# A nanobody against a CENP-V/GFA domain protein

The binder covers a patch of strands bearing glycine, valine, isoleucine and methionine, along with nearby loops, several lysines and the C-terminal end of the chain shown. This surface belongs to a CENP-V/GFA domain-containing protein from Dothideomycetidae.

Target: MPGKGSCVCGQWTYEYDGEPGGVVVCHCIPCRKTAGSNGSFNMIIPQEKFKKLSGNDFLFERVGDSGKKVKYQNCATCATVMIANAEAMPGMLIVKGGTVDDPVEDAKHQPQMEIYRKNAPEWCTPWANAGQKEGGS

Starting nanobody: QWQLVESGGGLVQAGGSLRLSCTASGFTIDDYTMGWYRQTAGNEREWVAVILLDIFKFYADSVKGRFTISRDNAKNTVYLQMNSLKPEDTAVYYCAAEHDDDDESYKYWGQGTPVTVSS

The two are predicted to dock like this:
């Protein structure tokens, strides 16, 4: 039974097979800005298990600290950030966890790790049962 | 001086097993993404397995179900358990350690350990 998700307007849709390979909250500055939040919830999903079903992309590309690219695919209509594809993580997609449609499926995605915790303000308490990394590894 | 040293390679018959080890010296692997790669002559180095953030394990399709990556931070060592080996697994196996700056070139590479799987 595949997981399914969509953007705010419903036009950009996807499915993925099985469970995410990992669920991570990232506090790096780009993730905070794209999520509009103190932490971005991310599912790590192998590309071969992910399928975009519909919708038009707005593509945005940035260069990370390593000189490697991160490519974002947003819904072209409502701007929802749907996935990031980082050259530093070949073969893996970073799927925004808040886009999962079924609340039963979403409830399974408790974060397992927080990264770039050094950027989180003191009032942003750690997520329950998640490991903590000051940086990205 | 920072080093990664692989061991455990050798000659094995098809269907057999090997366990590769990679021990770091001069740094601790705690804050590194640790992975295994392999290379055959005349070809690009191929990703085999990685441990992301200490806990998330990912494998190339060609080795899923046969290979297991693990790490022991206390021993500063990462392992690759290779079971049900096939002749196409013949390669030089490299350990790599990568830091959180998203650098495409790995910060540290081992020297490699050759693995030969005979029919």
């Amino acid at each position: 039974m595949p997981g399914k998700g969509s953007c705010v307007c419903g036009q950009w849709t996807y499915e993925y097979d099985g469970e995410p390979g990992g669920v991570v909250v990232c506090h790096c500055i780009p993730c905070r800005k794209t999520a509009g939040s103190n932490g971005s919830f991310n599912m790590i999903i192998p590309q071969e298990k992910f399928k975009k079903l519909s919708g038009n992309d707005f593509l945005f590309e940035r260069v990370g600290d390593s000189g490697k690219k991160v490519k974002y695919q947003n819904c072209a209509t409502c701007a929802t950030v749907m996935i990031a594809n980082a050259e530093a993580m070949p073969g893996m997609l970073i799927v925004k966890g808040g886009t999962v449609d079924d609340p039963v499926e979403d409830a399974k995605h408790q974060p397992q790790m927080e990264i770039y915790r050094k950027n989180a303000p003191e009032w942003c308490t750690p997520w329950a049962n998640a490991g903590q990394k000051e940086g990205g590894s | 001086q920072w080093q990664l040293v692989e061991s455990g390679g050798g000659l094995v018959q098809a269907g057999g097993s090997l366990r590769l080890s990679c021990t770091a010296s001069g740094f601790t692997i705690d804050d590194y993404t640790m992975g295994w790669y392999r290379q055959t002559a005349g070809n690009e180095r191929e990703w085999v397995a990685v441990i992301l953030l200490d806990i998330f394990k990912f494998y190339a399709d060609s080795v899923k179900g046969r290979f297991t990556i693990s790490r022991d931070n206390a021993k500063n060592t990462v392992y690759l358990q290779m079971n049900s080996l096939k002749p196409e697994d013949t390669a030089v196996y490299y350990c790599a350690a990568e830091h959180d700056d998203d650098d495409e070139s790995y910060k540290y590479w081992g020297q490699g350990t050759p693995v030969t799987v005979s029919s």

All structures and outcomes here are computed predictions, not measurements. Numbering runs sequentially along each chain and follows no antibody scheme. Mutations are always in the binder, and each trial is compared with the working design, the best variant so far.

## CDR3 and the target's C-terminal end

Q: Is Asp100Arg predicted to bind better or worse than the starting design?

A: Worse. In CDR3, Asp100 has a backbone hydrogen bond with target Ser137, while the arginine variant cannot be placed reliably. A long, positive side chain may suit this spot poorly.

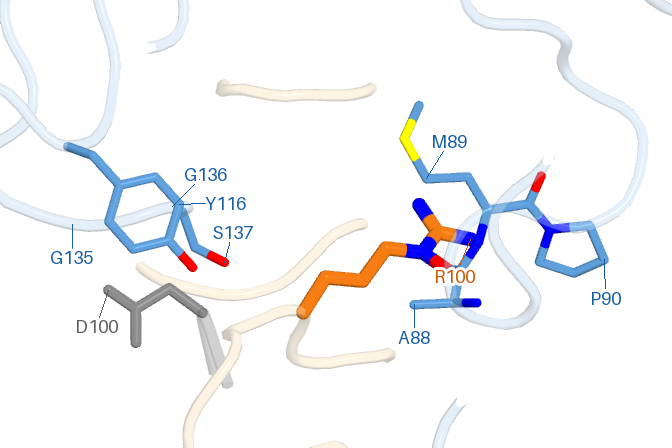
Asp100Arg near target Tyr116 and Ser137, with the old side chain gray, the new one orange and target residues blue. Each close-up shows one of several predicted models, with close polar atoms joined by dashes; the text counts only contacts that most of the models share.

Q: Where does Phe58Gly with Asp100Leu belong: stronger binder, weaker binder or no change?

A: A much weaker binder in the prediction, with no dependable pose. Phe58 in CDR2 rests against target Gly21, Ile44 and Met92. Glycine removes that ring, a plausible cause, though Asp100Leu may contribute.

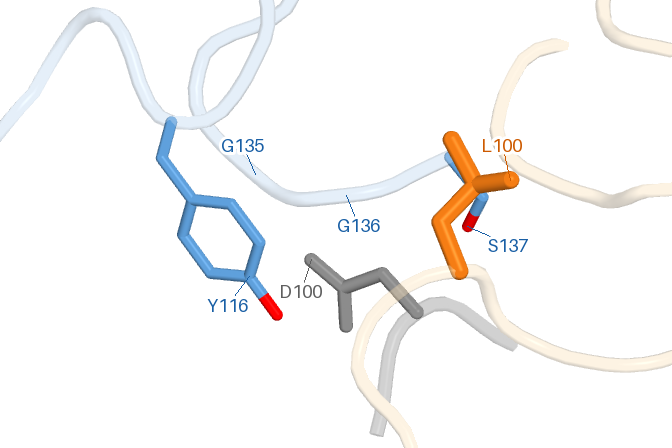
Asp100Leu overlaid on the working design's pose, near target Tyr116 and Ser137.

Q: Would Asp100Phe be preferred for engaging the target?

A: No, predicted binding is about the same, so aspartate stays. Phenylalanine keeps the backbone bond with target Ser137, adds one with Gly136 and lies against target Ser66 and Ala88. The extra contacts bring no evident advantage.

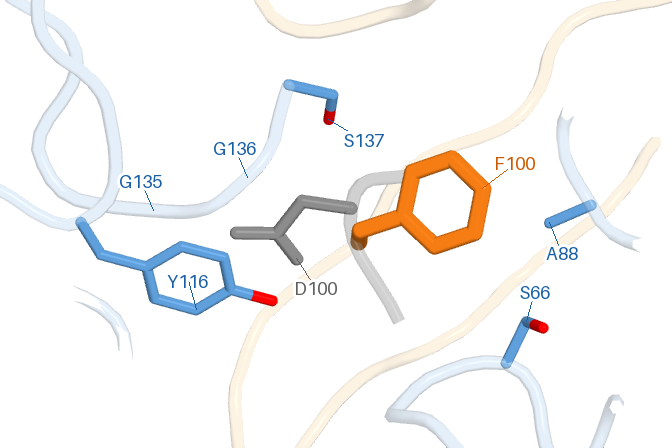
Asp100Phe among target Ser66, Ala88, Gly136 and Ser137.

Q: Should I prioritize Lys57Asn with Asp100Tyr when choosing binders to make?

A: No, expected binding falls. Lys57 in CDR2 has no steady target partner, and the variant's placement is uncertain, so the contacts cannot say which mutation is responsible.

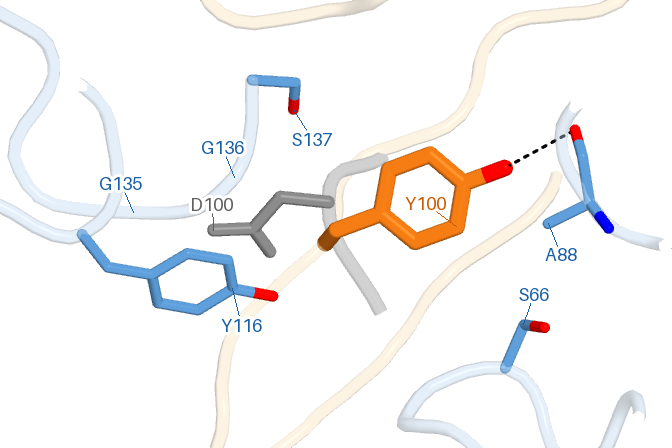
Asp100Tyr near target Ser66, Tyr116 and Ser137.

Q: Would Asp102Tyr bind better or worse than the working design?

A: Worse, as modelled. This CDR3 aspartate holds no consistent target contact and the variant has no clear pose, leaving the drop unexplained.

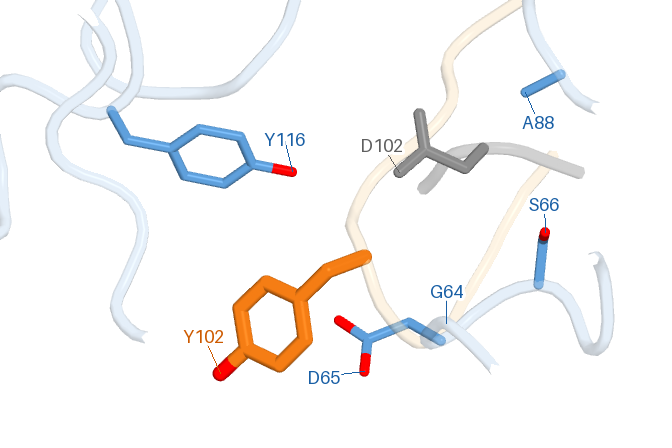
Asp102Tyr overlaid on the working design's pose, near target Asp65, Ser66 and Tyr116.

Q: Does Glu98Asn with Asp101Arg give a stronger binder, a weaker one or no change?

A: A weaker one is predicted, without a settled pose. In CDR3, Glu98 forms a salt bridge with target Lys68, while Asp101 has no steady partner. Losing both acids may reduce attraction to the target's lysines.

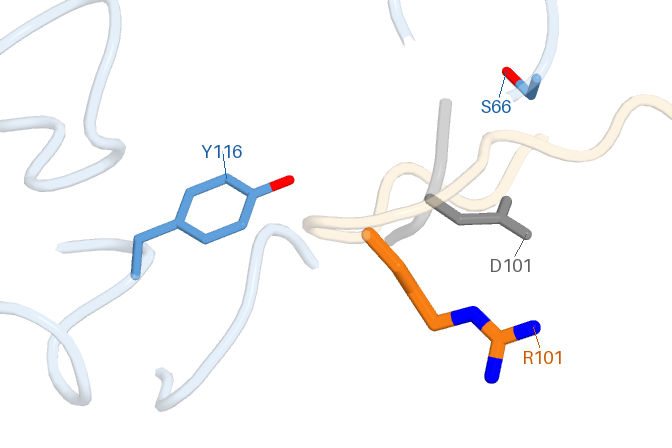
Asp101Arg near target Ser66 and Tyr116.

## The charged rim and the hydrophobic strands

Q: Would Tyr32Phe with Lys107Asp be preferred over the working design?

A: Yes, it is predicted to bind better, and both mutations carry forward. CDR1 position 32 only grazes target Ser137 with either ring. CDR3 position 107, previously without a steady contact, now brushes target Lys68, and binder Asp100 gains hydrogen bonds with target Tyr116 and Gly136. An acid near a lysine plausibly helps, but neither mutation is tested alone.

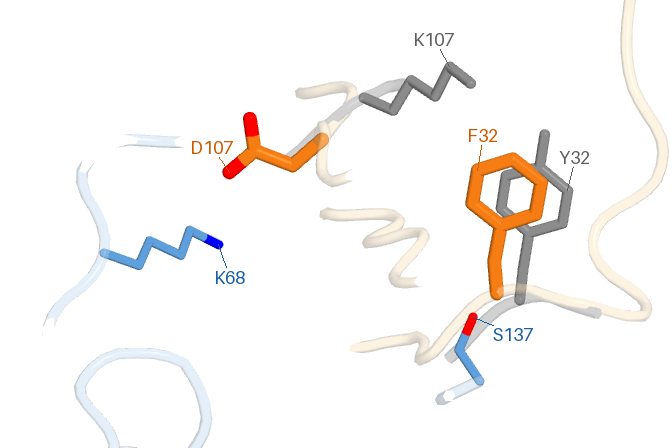
Tyr32Phe and Lys107Asp with target Lys68 and Ser137.

Q: Should I prioritize Leu52Gly with Phe58Gln?

A: No, predicted binding falls sharply and no reliable pose emerges. In CDR2, Leu52 lightly touches target Ile44, Met89 and Met92, while Phe58 covers target Gly21, Ile44, Pro46 and Met92. Together the mutations probably strip too much nonpolar surface from this patch.

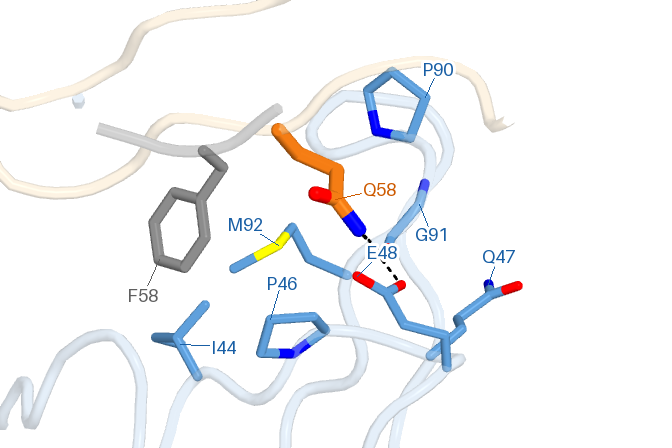
Phe58Gln near target Ile44, Pro46 and Met92.

Q: Would Phe56Leu with Glu98Tyr bind better or worse?

A: Worse, by prediction. Phe56 in CDR2 sits against target Gly22, Val24, Gln112 and Met113, an area leucine only skims. Binder position 98 trades its salt bridge with target Lys68 for contact with target Ala88 and Pro90. Either loss could matter.

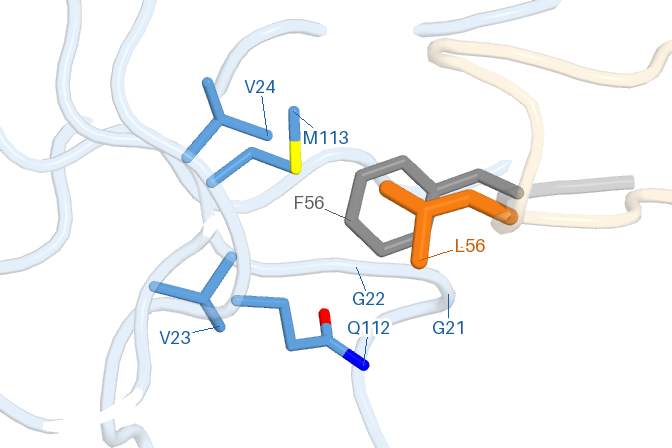
Phe56Leu near target Gly22, Val24 and Gln112.

Q: Which bin fits Asp31Ser with Phe32Ile: stronger, weaker or unchanged?

A: Far weaker, as computed, and the binder's position becomes uncertain. In CDR1, Asp31 has a backbone hydrogen bond with target Ser137, which Phe32 barely reaches. Such light contacts hardly explain the drop; the ring might support the loop's shape.

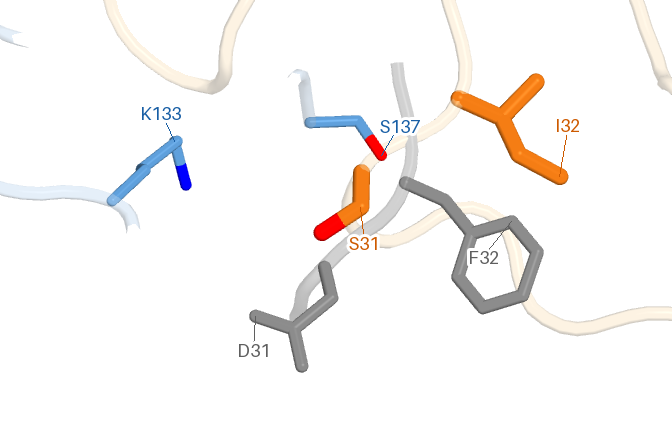
Asp31Ser and Phe32Ile with target Lys133 and Ser137.

Q: Would Val50Phe be preferred for engaging the target?

A: No, neither version is predicted to bind better, and valine stays. The larger CDR2 side chain turns a glancing contact with target Met92 into a fuller one, but binder Phe58 loses target Pro46 and binder Asp30 loses its bond with target Lys133. These changes may cancel.

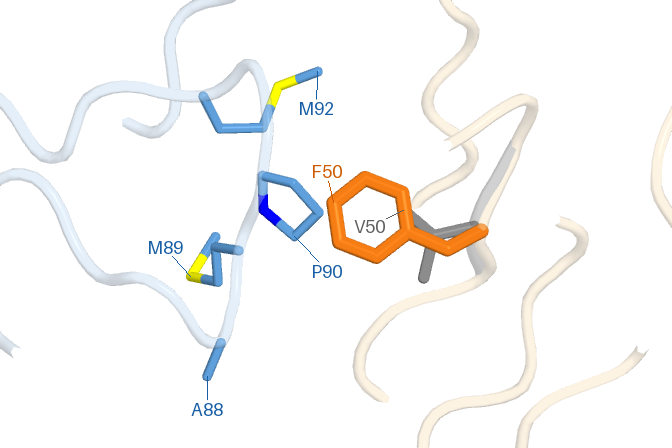
Val50Phe near target Met89, Pro90 and Met92.

Q: Does Ile55Gln with Glu98Tyr deserve priority?

A: No, modelled binding falls. Ile55 in CDR2 leans on target Met113, which glutamine scarcely touches. Binder Tyr98 meets target Ala88 but again gives up the bridge with Lys68, and binder Asp54 loses its bridge with target Lys133. The missing charge pairs may account for the decline.

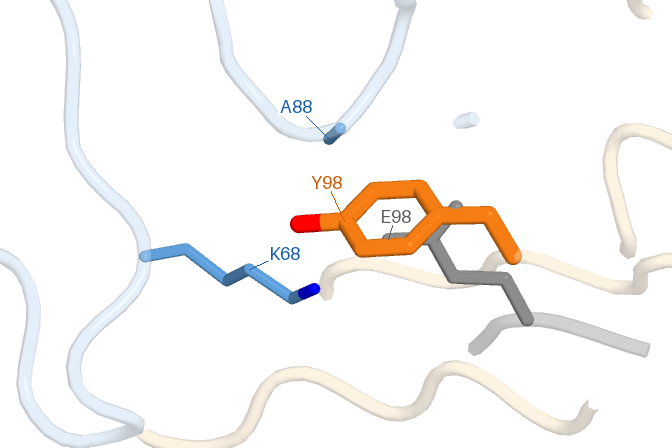
Glu98Tyr with target Lys68 and Ala88.

Q: Would Phe56Gln bind better or worse?

A: Far worse in the prediction, with no trustworthy pose. This single mutation isolates the ring's importance. A flexible, polar amide probably cannot replace a flat face over target Gly22, Val24, Gln112 and Met113.

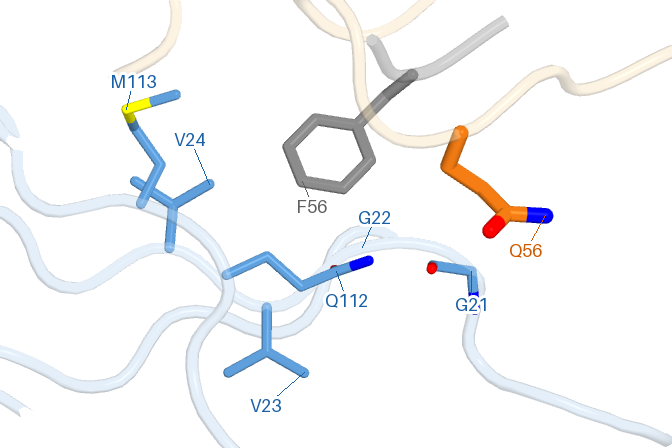
Phe56Gln near target Gly22, Val24 and Met113.

Q: Is Asp30Glu with Glu98Arg stronger, weaker or unchanged?

A: Weaker, as modelled. CDR1 position 30 loses its backbone hydrogen bond with target Lys133. Binder Arg98 bonds to the backbone of target Ala88, but puts a positive charge beside target Lys68. Repulsion in place of a salt bridge is a likely contributor.

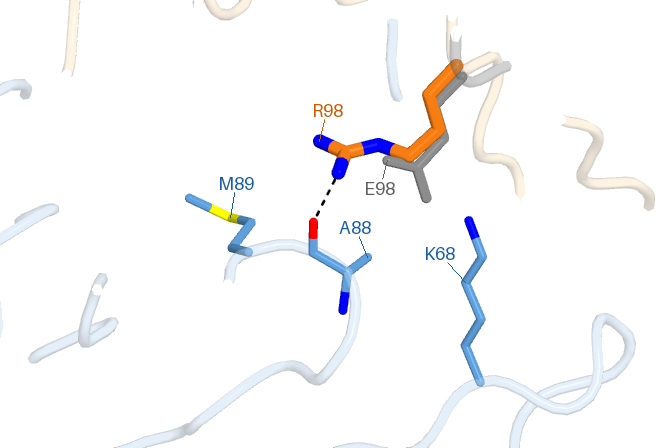
Glu98Arg near target Lys68, Ala88 and Met89.

## Around target Met113 and Lys133

Q: Would Ile55Arg be preferred over the working design?

A: Yes, it is expected to bind better and carries forward. Arginine keeps isoleucine's contact with target Met113 and adds a hydrogen bond to the backbone of target Gln112. Its long stem seems to preserve packing while its tip supplies a polar bond.

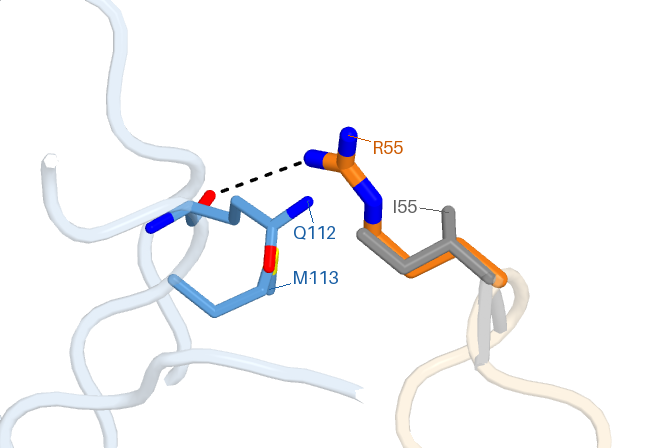
Ile55Arg with target Gln112 and Met113.

Q: Should I prioritize Leu53Tyr with Asp100Glu?

A: Yes, predicted binding rises, and both join the working design. Tyr53 in CDR2 covers target Val24, Met113 and Ile115 as leucine does, though no longer Ser137. Binder Glu100 keeps the bonds with target Tyr116, Gly136 and Ser137, and binder Arg55 settles against target Gln112. These small shifts do not reveal which mutation helps.

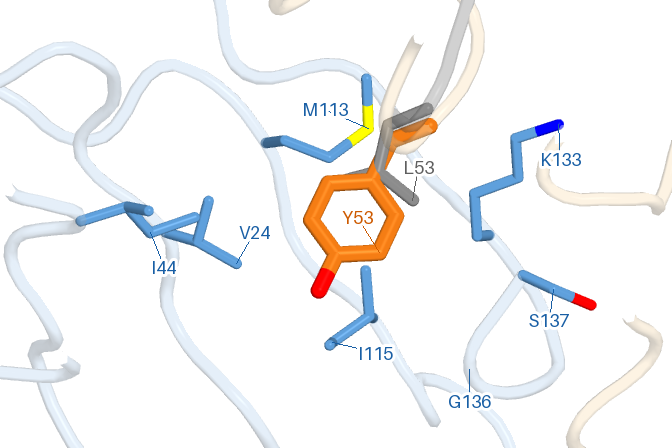
Leu53Tyr near target Val24, Met113 and Ile115.

Q: Would Phe56Arg bind better or worse?

A: Far worse, by prediction, and the variant cannot be positioned with confidence. The ring's site around target Val24 and Met113 is largely nonpolar, so burying a charge there is probably costly.

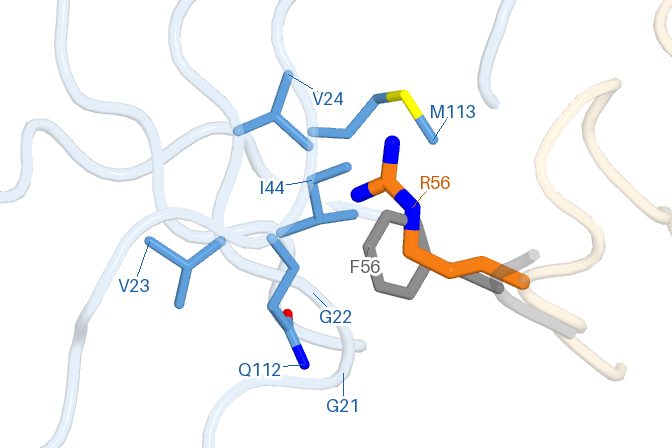
Phe56Arg overlaid on the working design's pose, near target Gly22, Val24 and Met113.

Q: Where does Asp30Ile with Ser105Gln fall: stronger, weaker or unchanged?

A: Weaker, as computed. Binder position 30 keeps its backbone bond with target Lys133, and CDR3 position 105 still touches target Ser66. However, binder Glu100 and Asp102 each lose a contact with target Tyr116, suggesting an indirect effect on CDR3.

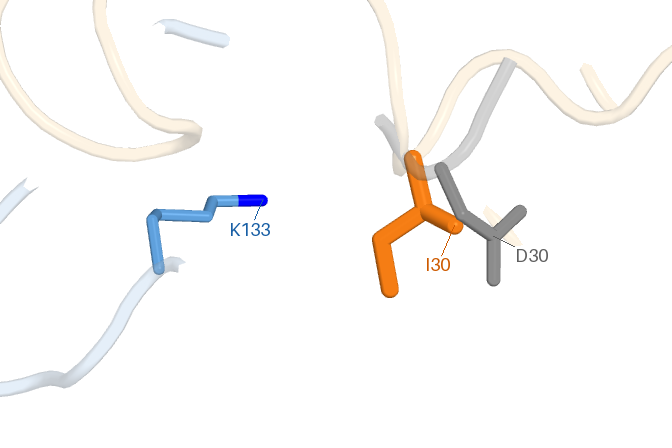
Asp30Ile with target Lys133.

## The whole interface

The best design overall carries Tyr32Phe, Leu53Tyr, Ile55Arg, Asp100Glu and Lys107Asp. It ranks far above the start in predicted binding, with moderate confidence in the modelled interface.

Final nanobody: QWQLVESGGGLVQAGGSLRLSCTASGFTIDDFTMGWYRQTAGNEREWVAVILYDRFKFYADSVKGRFTISRDNAKNTVYLQMNSLKPEDTAVYYCAAEHEDDDESYDYWGQGTPVTVSS

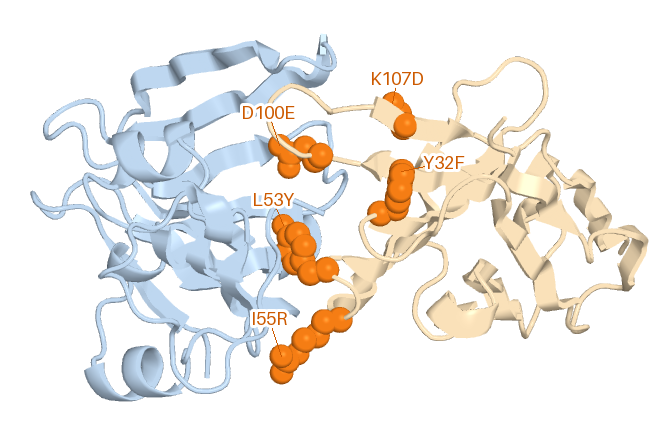
The final complex, with the target pale blue, the binder pale orange and side chains that differ from the start as orange spheres.

The predictions favor aromatic CDR2 side chains over the target's nonpolar strands. The case is clearest for binder Phe56, while support for Phe58 and Tyr53 comes from paired mutations. Beside them, binder position 55 does best with arginine, which reaches the target backbone while retaining its packing.

Around this core, the predictions favor acids facing lysines: binder Glu98 and Asp107 at target Lys68, binder Asp31 and Asp54 at target Lys133, and binder Asp101 and Asp102 at target Lys118. Binder position 100 holds the target's C-terminal end through backbone bonds and carries glutamate in the best design, though phenylalanine is tolerated.

They disfavor small or polar replacements for binder Phe56 and Phe58, arginine at 100 and tyrosine at 102. On the evidence of paired mutations, they also disfavor giving up the acid at 98, or the Asp31 and Phe32 pair in CDR1.